# Fitting a minibinder to a helical target

The starting design is a 65-residue minibinder that lays its second and third helices against the helices of a bacterial mobilisation domain-containing protein from Priestia. All structures and binding outcomes here are computed predictions, not laboratory observations.

Target sequence: MARQNSIPSIRLDDLEENKLMQLMEQYNMKKTELVRSLIMNAKLKPPLIDKTVGMQMLEDIRKVGTEVNRMGVNINQIAKHLNQQGLKDEHAERLNNTLFQMVKEQQDLKEEVNKVWQQLSTLLAKK

Starting design: MTVREKIRALKELAEARPSMGRSSRIFGANLLGVQALSEILEAGDDEDAEEMIEEIVDALEEAFE

A model of the two together, with the target as the first chain:
């Protein structure tokens, strides 16, 4: 693959240069190979977020999670009520399948909200 | 919003698939669907109830695609 871009020169202090030389030796890579590998495999710490803004984001995400939970309860109550009313056989099957899909989609949304909350909570704990 | 307005919004949301992220579409569809169905059940004996439920089911099926 042809490389079309470059990085300008970077000045290093002695500690940075020593570490670069150590990594080149450890991985048996030339400088350019090492830099490319580090870029492709880097795992940088997430950027710090102002604590006040971050806590507001956590609270907003928690509110979304509460609404997601309420929808799940409401979907179940709707399913129970509609089954008691005895819809026509064809329409009842289709309605029940849709209610089941709503429950499945709700569970997926709940999992997504929980993941976002955990990621942000971890970020805020690191300062 | 009335039940009919919620059904209309649900249909529009289902038709907006190319321009809206799936999670946002699903959240909106579940919310509007729950609200519309709950209002139909609370009203009890609306002659249009079966028709409205079918319209809601149609739109939800499309939105979940």
């Amino acid at each position: 693959m042809a490389r079309q871009n470059s990085i300008p020169s970077i000045r290093l202090d002695d500690l940075e240069e020593n570490k670069l030389m150590q990594l080149m030796e450890q991985y048996n890579m030339k400088k350019t190979e090492l830099v490319r590998s580090l870029i492709m495999n880097a795992k940088l710490k997430p950027p710090l977020i102002d604590k006040t803004v971050g806590m507001q984001m956590l609270e907003d995400i928690r509110k979304v999670g509460t609404e997601v939970n309420r929808m799940g309860v409401n979907i179940n109550q709707i399913a129970k009520h509609l089954n008691q009313q005895g819809l026509k056989d064809e329409h009842a099957e289709r309605l029940n399948n849709t209610l089941f899909q709503m429950v499945k989609e709700q569970q997926d949304l709940k999992e997504e909200v929980n993941k976002v909350w955990q990621q942000l909570s971890t970020l805020l704990a690191k300062k | 919003m009335t039940v009919r307005e919620k059904i209309r919004a649900l249909k529009e949301l289902a038709e907006a698939r190319p321009s809206m992220g799936r999670s946002s579409r699903i959240f909106g569809a579940n919310l509007l669907g729950v609200q519309a169905l709950s209002e139909i059940l609370e009203a009890g004996d609306d002659e249009d109830a079966e028709e409205m439920i079918e319209e809601i089911v149609d739109a939800l099926e499309e939105a979940f695609e």

On binder helix 2, I26 and F27 lie against target L109, while F27, N30 and L31 gather around target M71. Further along, binder V34, L37 and L41 meet target I78. Helix 3 sets I53, V57, L60 and F64 along the target stretch from R94 to E105. Salt bridges join binder R22 to target E105, and binder D58 and E61 to target R94.

Each round changes the binder and compares the result with the working design, the best variant so far.

## Along the face of helix 2

Problem 1. Tell me whether I26→Q affects how the binder holds the target.

Solution. It seems to: predicted binding weakens. Binder I26 rests against target E105 and L109, whereas the glutamine variant cannot be placed reliably. A polar amide is probably a poor partner for the leucine and the carbon stem of the glutamate. I26 stays.

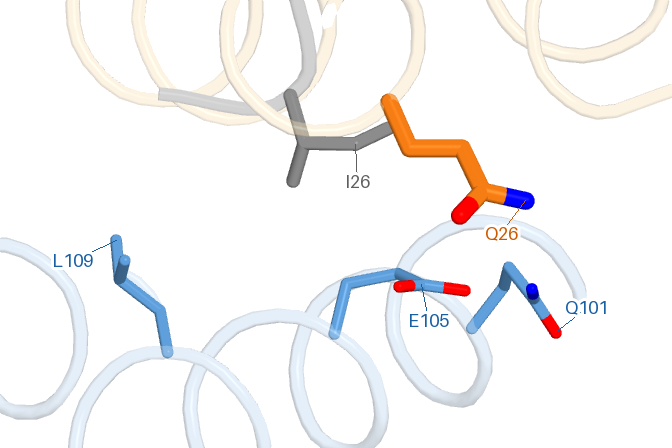
I26→Q near target Q101, E105 and L109, with the old side chain gray, the new one orange and target residues blue. Each close-up shows one of several predicted models, with close polar atoms joined by dashes; the discussion ignores those that don't recur across predictions.

Problem 2. Hypothetically, would L41→N make binding worse or better?

Solution. Neither, as modelled. Binder L41 touches target I78, H81 and L82. Asparagine keeps only H81 but adds a hydrogen bond to it, which may offset the lost nonpolar contact. The working design keeps L41.

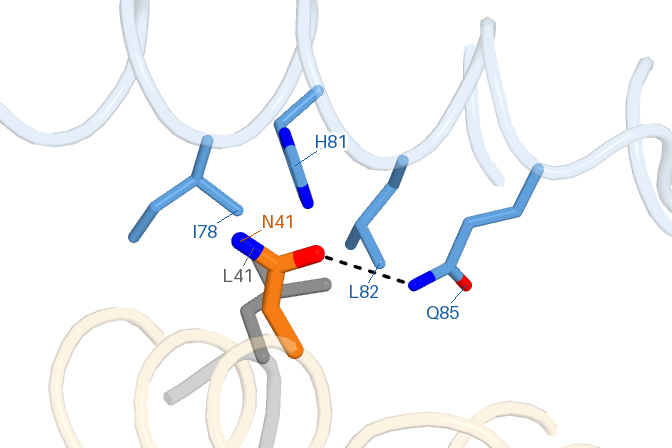
L41→N beside target I78, H81, L82 and Q85.

Problem 3. What verdict would you give S38→L?

Solution. Unfavourable; predicted binding goes down. Binder S38 only grazes target I78, and with leucine there this design has no dependable bound arrangement. The contacts do not reveal why, and the change is set aside.

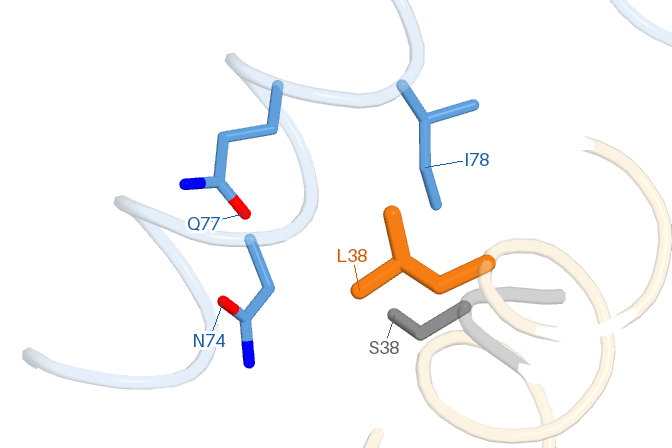
S38→L facing target N74, Q77 and I78.

Problem 4. Can you tell whether S23→M improves or worsens binding?

Solution. It looks neutral in the prediction. Binder S23 brushes target L109, while the longer methionine reaches target E112. Elsewhere, binder L37 picks up target L95. The added contacts bring no evident benefit, so S23 remains.

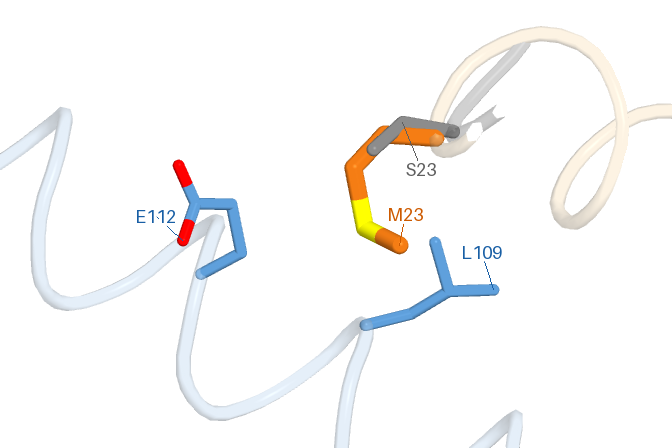
S23→M near target L109 and E112.

Problem 5. Does N30→A/L41→V/V57→I affect binding?

Solution. It appears to: modelled binding weakens. Beforehand, binder N30 meets target M71, binder L41 covers target I78, H81 and L82, and binder V57 on helix 3 meets target R94, L95 and T98. The variant's placement is uncertain. Shortening two side chains while enlarging another may spoil the fit, but no single change can be blamed. None is kept.

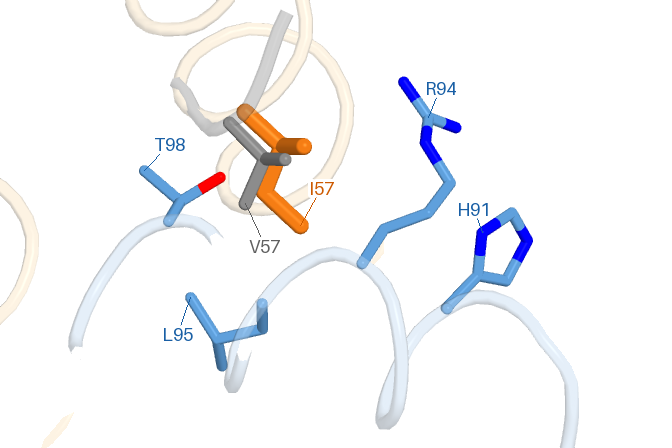
V57→I among target H91, R94, L95 and T98.

Problem 6. Would L37→V make this design worse at binding or better?

Solution. Worse, by prediction. Binder L37 leans on target I78, and the valine variant finds no convincing position. Valine is shorter, branches next to the backbone and favors helices less, so it may not reproduce leucine's fit. L37 is retained.

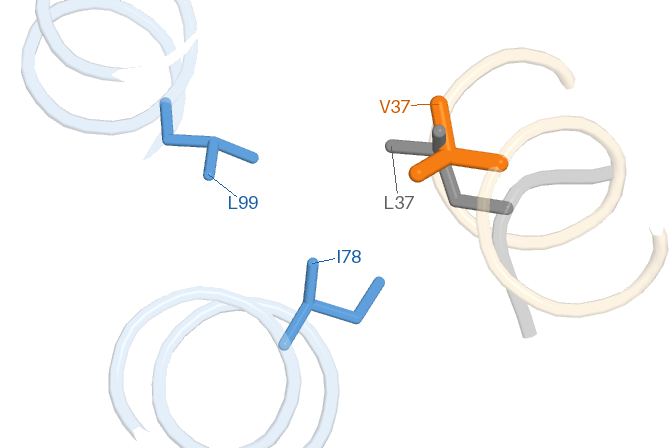
L37→V with target I78 and L99.

## The middle of helix 2 and neighbouring helix 3

Problem 7. What is your verdict on V34→S?

Solution. Favourable; computed binding goes up. Binder V34 presses against target N74, I75 and I78. Serine only skims these, along with target M71 and M102, and binder V57 loses contact with target T98. A gain despite lighter packing suggests a cramped spot where a small side chain lets the helices settle. S34 enters the working design.

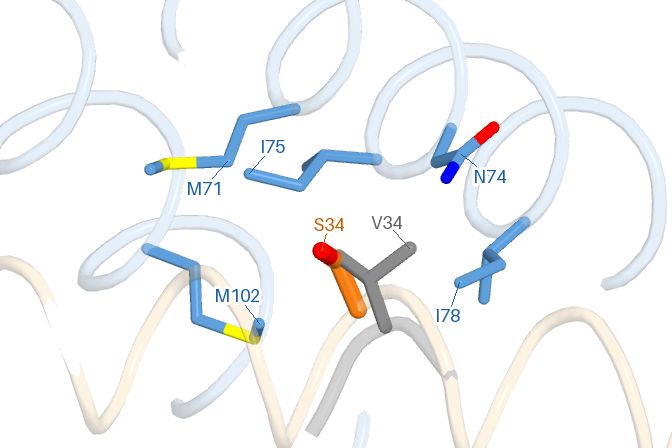
V34→S amid target M71, N74, I75, I78 and M102.

Problem 8. Does V57→L improve or worsen binding?

Solution. Neither; the prediction hardly moves. Binder V57 now touches target R94 and L95. Leucine adds target T98, but binder I53 loses target L95, so one contact may simply be traded for another. V57 stays.

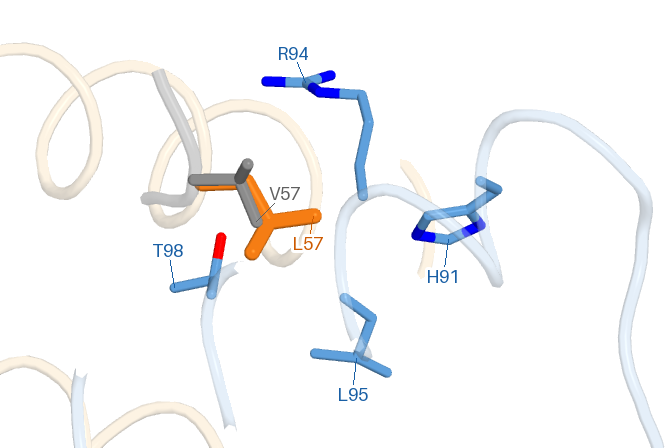
V57→L beside target H91, R94, L95 and T98.

Problem 9. Tell me whether M1→S/S34→I/F64→L affects binding.

Solution. It seems to: binding is predicted to weaken. Binder position 1, in a loop, makes no lasting target contact either way. Isoleucine at 34 turns serine's light touches into packing against target M71, I75 and I78, while binder L31 loses target M71. Leucine at 64 gives up target M102 and E105 but keeps Q101, adding a backbone hydrogen bond to it. Renewed crowding at 34 is plausible, though this round does not isolate it. All three changes are dropped.

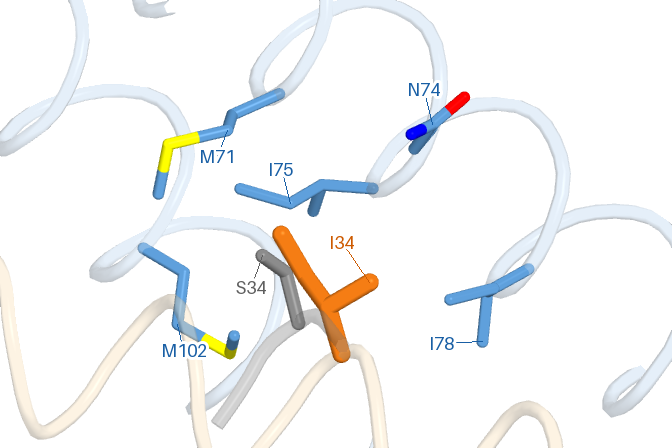
S34→I amid target M71, N74, I75, I78 and M102.

Problem 10. Would D58→Y leave binding worse or better?

Solution. Worse, as computed. Binder D58 forms a salt bridge with target R94, which the uncharged tyrosine scarcely reaches. A new hydrogen bond from binder E54 to target H91 apparently cannot make up for the lost charge pair. D58 is kept.

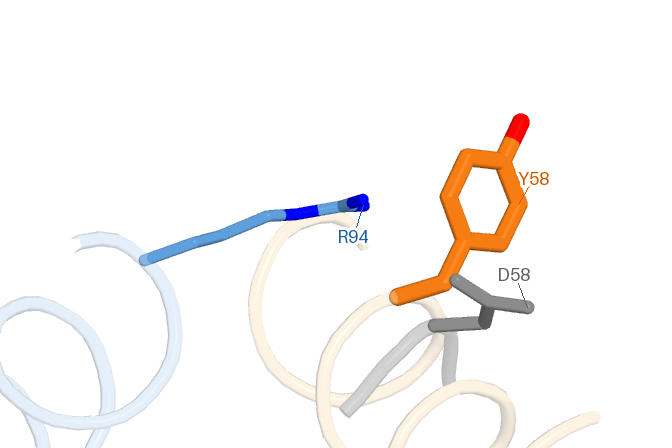
D58→Y next to target R94.

## Around the target's nonpolar patches

Problem 11. How would you judge L37→F?

Solution. Strongly unfavourable; predicted binding falls sharply. Binder L37 sits against target I78, but with phenylalanine no reliable complex emerges. The rigid ring may be too bulky. Since the smaller valine also loses, this position seems to select for shape as well as nonpolar character. L37 stays.

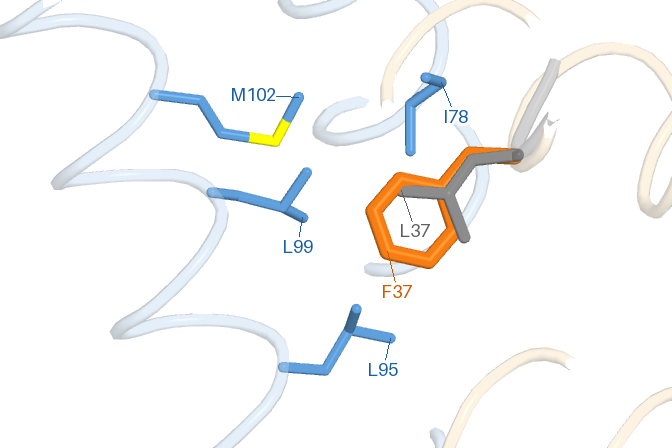
L37→F among target I78, L95, L99 and M102.

Problem 12. Can you say whether F27→P improves or worsens binding?

Solution. It greatly worsens predicted binding. Binder F27 spreads across target V64, V68, M71 and L109, and the proline variant cannot be positioned with confidence. Proline removes that broad surface and, lacking a backbone amide hydrogen, may also disrupt helix 2. The change is discarded.

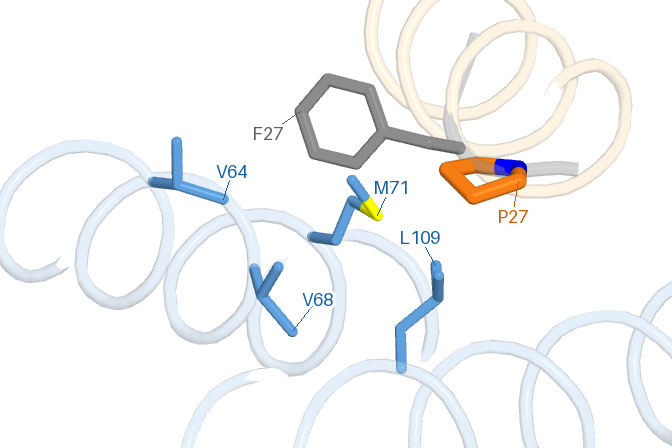
F27→P laid onto the earlier design's pose, near target V64, V68, M71 and L109.

Problem 13. Does E39→D affect how the binder binds?

Solution. It doesn't appear to in the prediction. Neither acid at this helix 2 position keeps contact with the target, and the charge is conserved. Binder V57 regains target T98 without evident benefit. E39 remains.

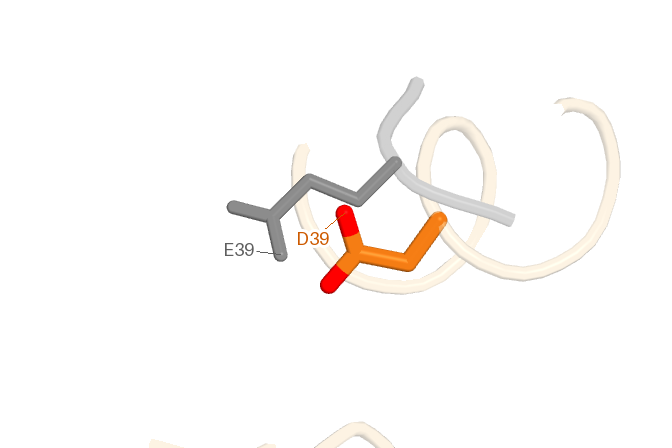
E39→D, with no target residue close enough to draw.

Problem 14. Hypothetically, is binding worse or better with F27→I?

Solution. Far worse, as modelled. The ring's contacts with target V64, V68, M71 and L109 give way to an uncertain placement. Isoleucine is nonpolar and suits a helix much better than proline, so the two losses together point to the ring's size and shape. F27 stays.

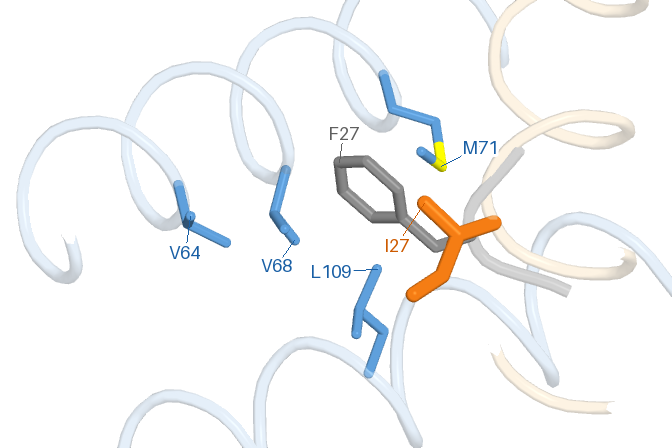
F27→I facing target V64, V68, M71 and L109.

Problem 15. What verdict would you give S38→L in the present working design?

Solution. Highly favourable; predicted binding rises sharply. Binder S38 just brushes target N74 and I78, whereas leucine nestles against both and against Q77. Binder F27 also gains target E67. The same change loses in round 3, and the two backgrounds differ only by V34→S. Positions 34 and 38 are one helical turn apart, so the smaller serine probably lets leucine settle onto the target. L38 is carried forward.

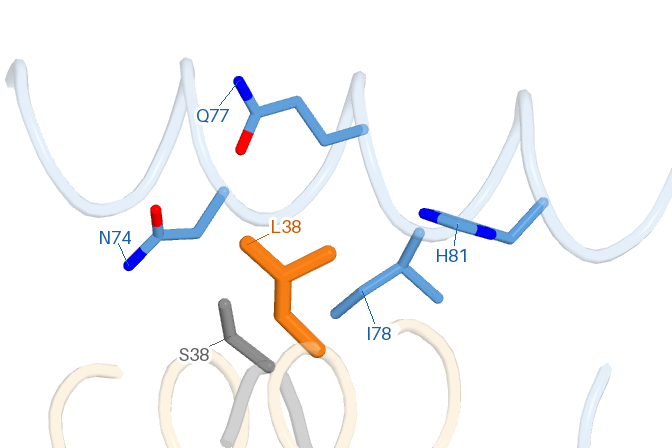
S38→L beside target N74, Q77, I78 and H81.

Problem 16. Does R17→P/I26→V/N30→L improve or worsen binding?

Solution. It improves predicted binding. Binder position 17, in a loop, has no persistent target contact before or after, and valine at 26 preserves the contacts with target E105 and L109. By now binder N30 touches target M71 and M102 and hydrogen-bonds to the latter's backbone. Leucine gives up that bond, keeps both neighbours and adds target E105 and Q106, while binder L37 gains target M102. Broader packing may explain the gain, but the credit belongs to the set. All three changes are kept.

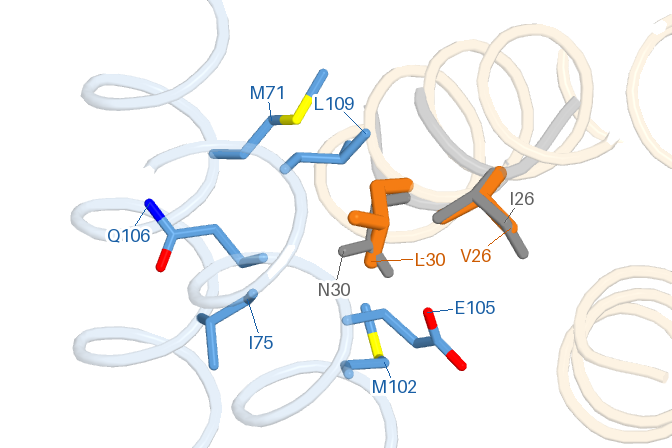
I26→V/N30→L near target M71, I75, M102, E105, Q106 and L109.

Problem 17. Tell me whether F64→L alone affects binding.

Solution. Apparently not; computed binding is about level. Binder F64, at the end of helix 3, touches target Q101, M102 and E105. Leucine keeps only Q101, with a backbone hydrogen bond that may compensate. This hints that the loss in round 9 arises elsewhere, although the background differs. F64 stays.

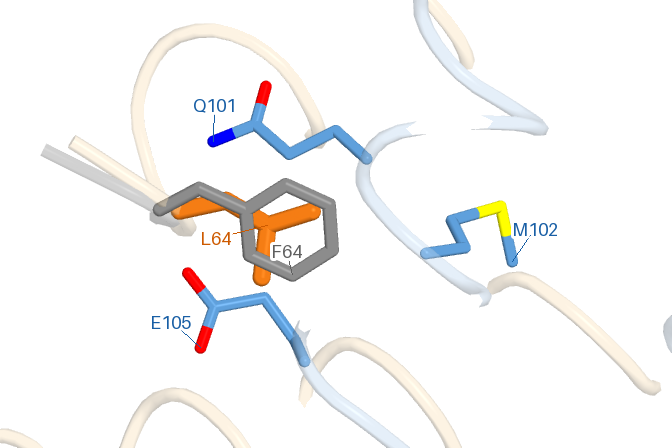
F64→L beside target Q101, M102 and E105.

## The interface as a whole

The best design is the one from round 16, carrying R17→P/I26→V/N30→L/V34→S/S38→L. It is predicted to bind far better than the start, and its interface is modelled with confidence.

Final design: MTVREKIRALKELAEAPPSMGRSSRVFGALLLGSQALLEILEAGDDEDAEEMIEEIVDALEEAFE

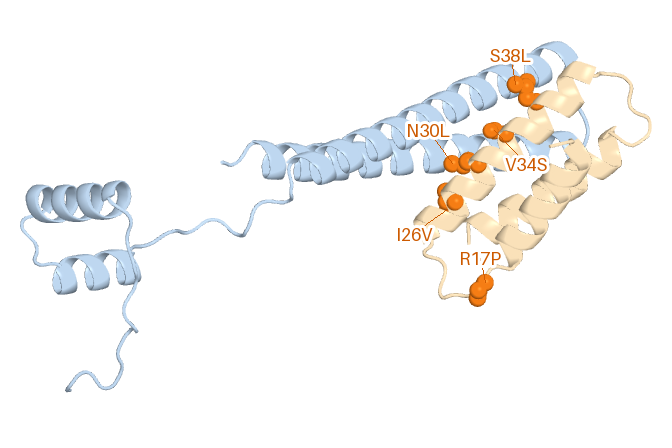
The final complex, with the target pale blue, the binder pale orange and side chains that differ from the start as orange spheres.

The predictions favor a mostly nonpolar face on binder helix 2, with each side chain sized to its place. Binder position 27 does best with phenylalanine spanning target V64, V68, M71 and L109, and position 37 with leucine against target I78 and M102. Leucine at binder 38 adds a great deal against target N74, Q77 and I78, provided the small serine sits at 34. The best design also has valine at 26 and leucine at 30, though these are tested only together and with proline at 17.

On helix 3, the predictions favor an acidic side chain at binder 58, paired with target R94. Binder positions 23, 39, 41, 57 and 64 tolerate the single changes tried without gaining from them. The choices to avoid in the binder are glutamine at 26, loss of the ring at 27, valine or phenylalanine at 37, tyrosine at 58, and a branched side chain at 34, particularly as the partner of leucine at 38.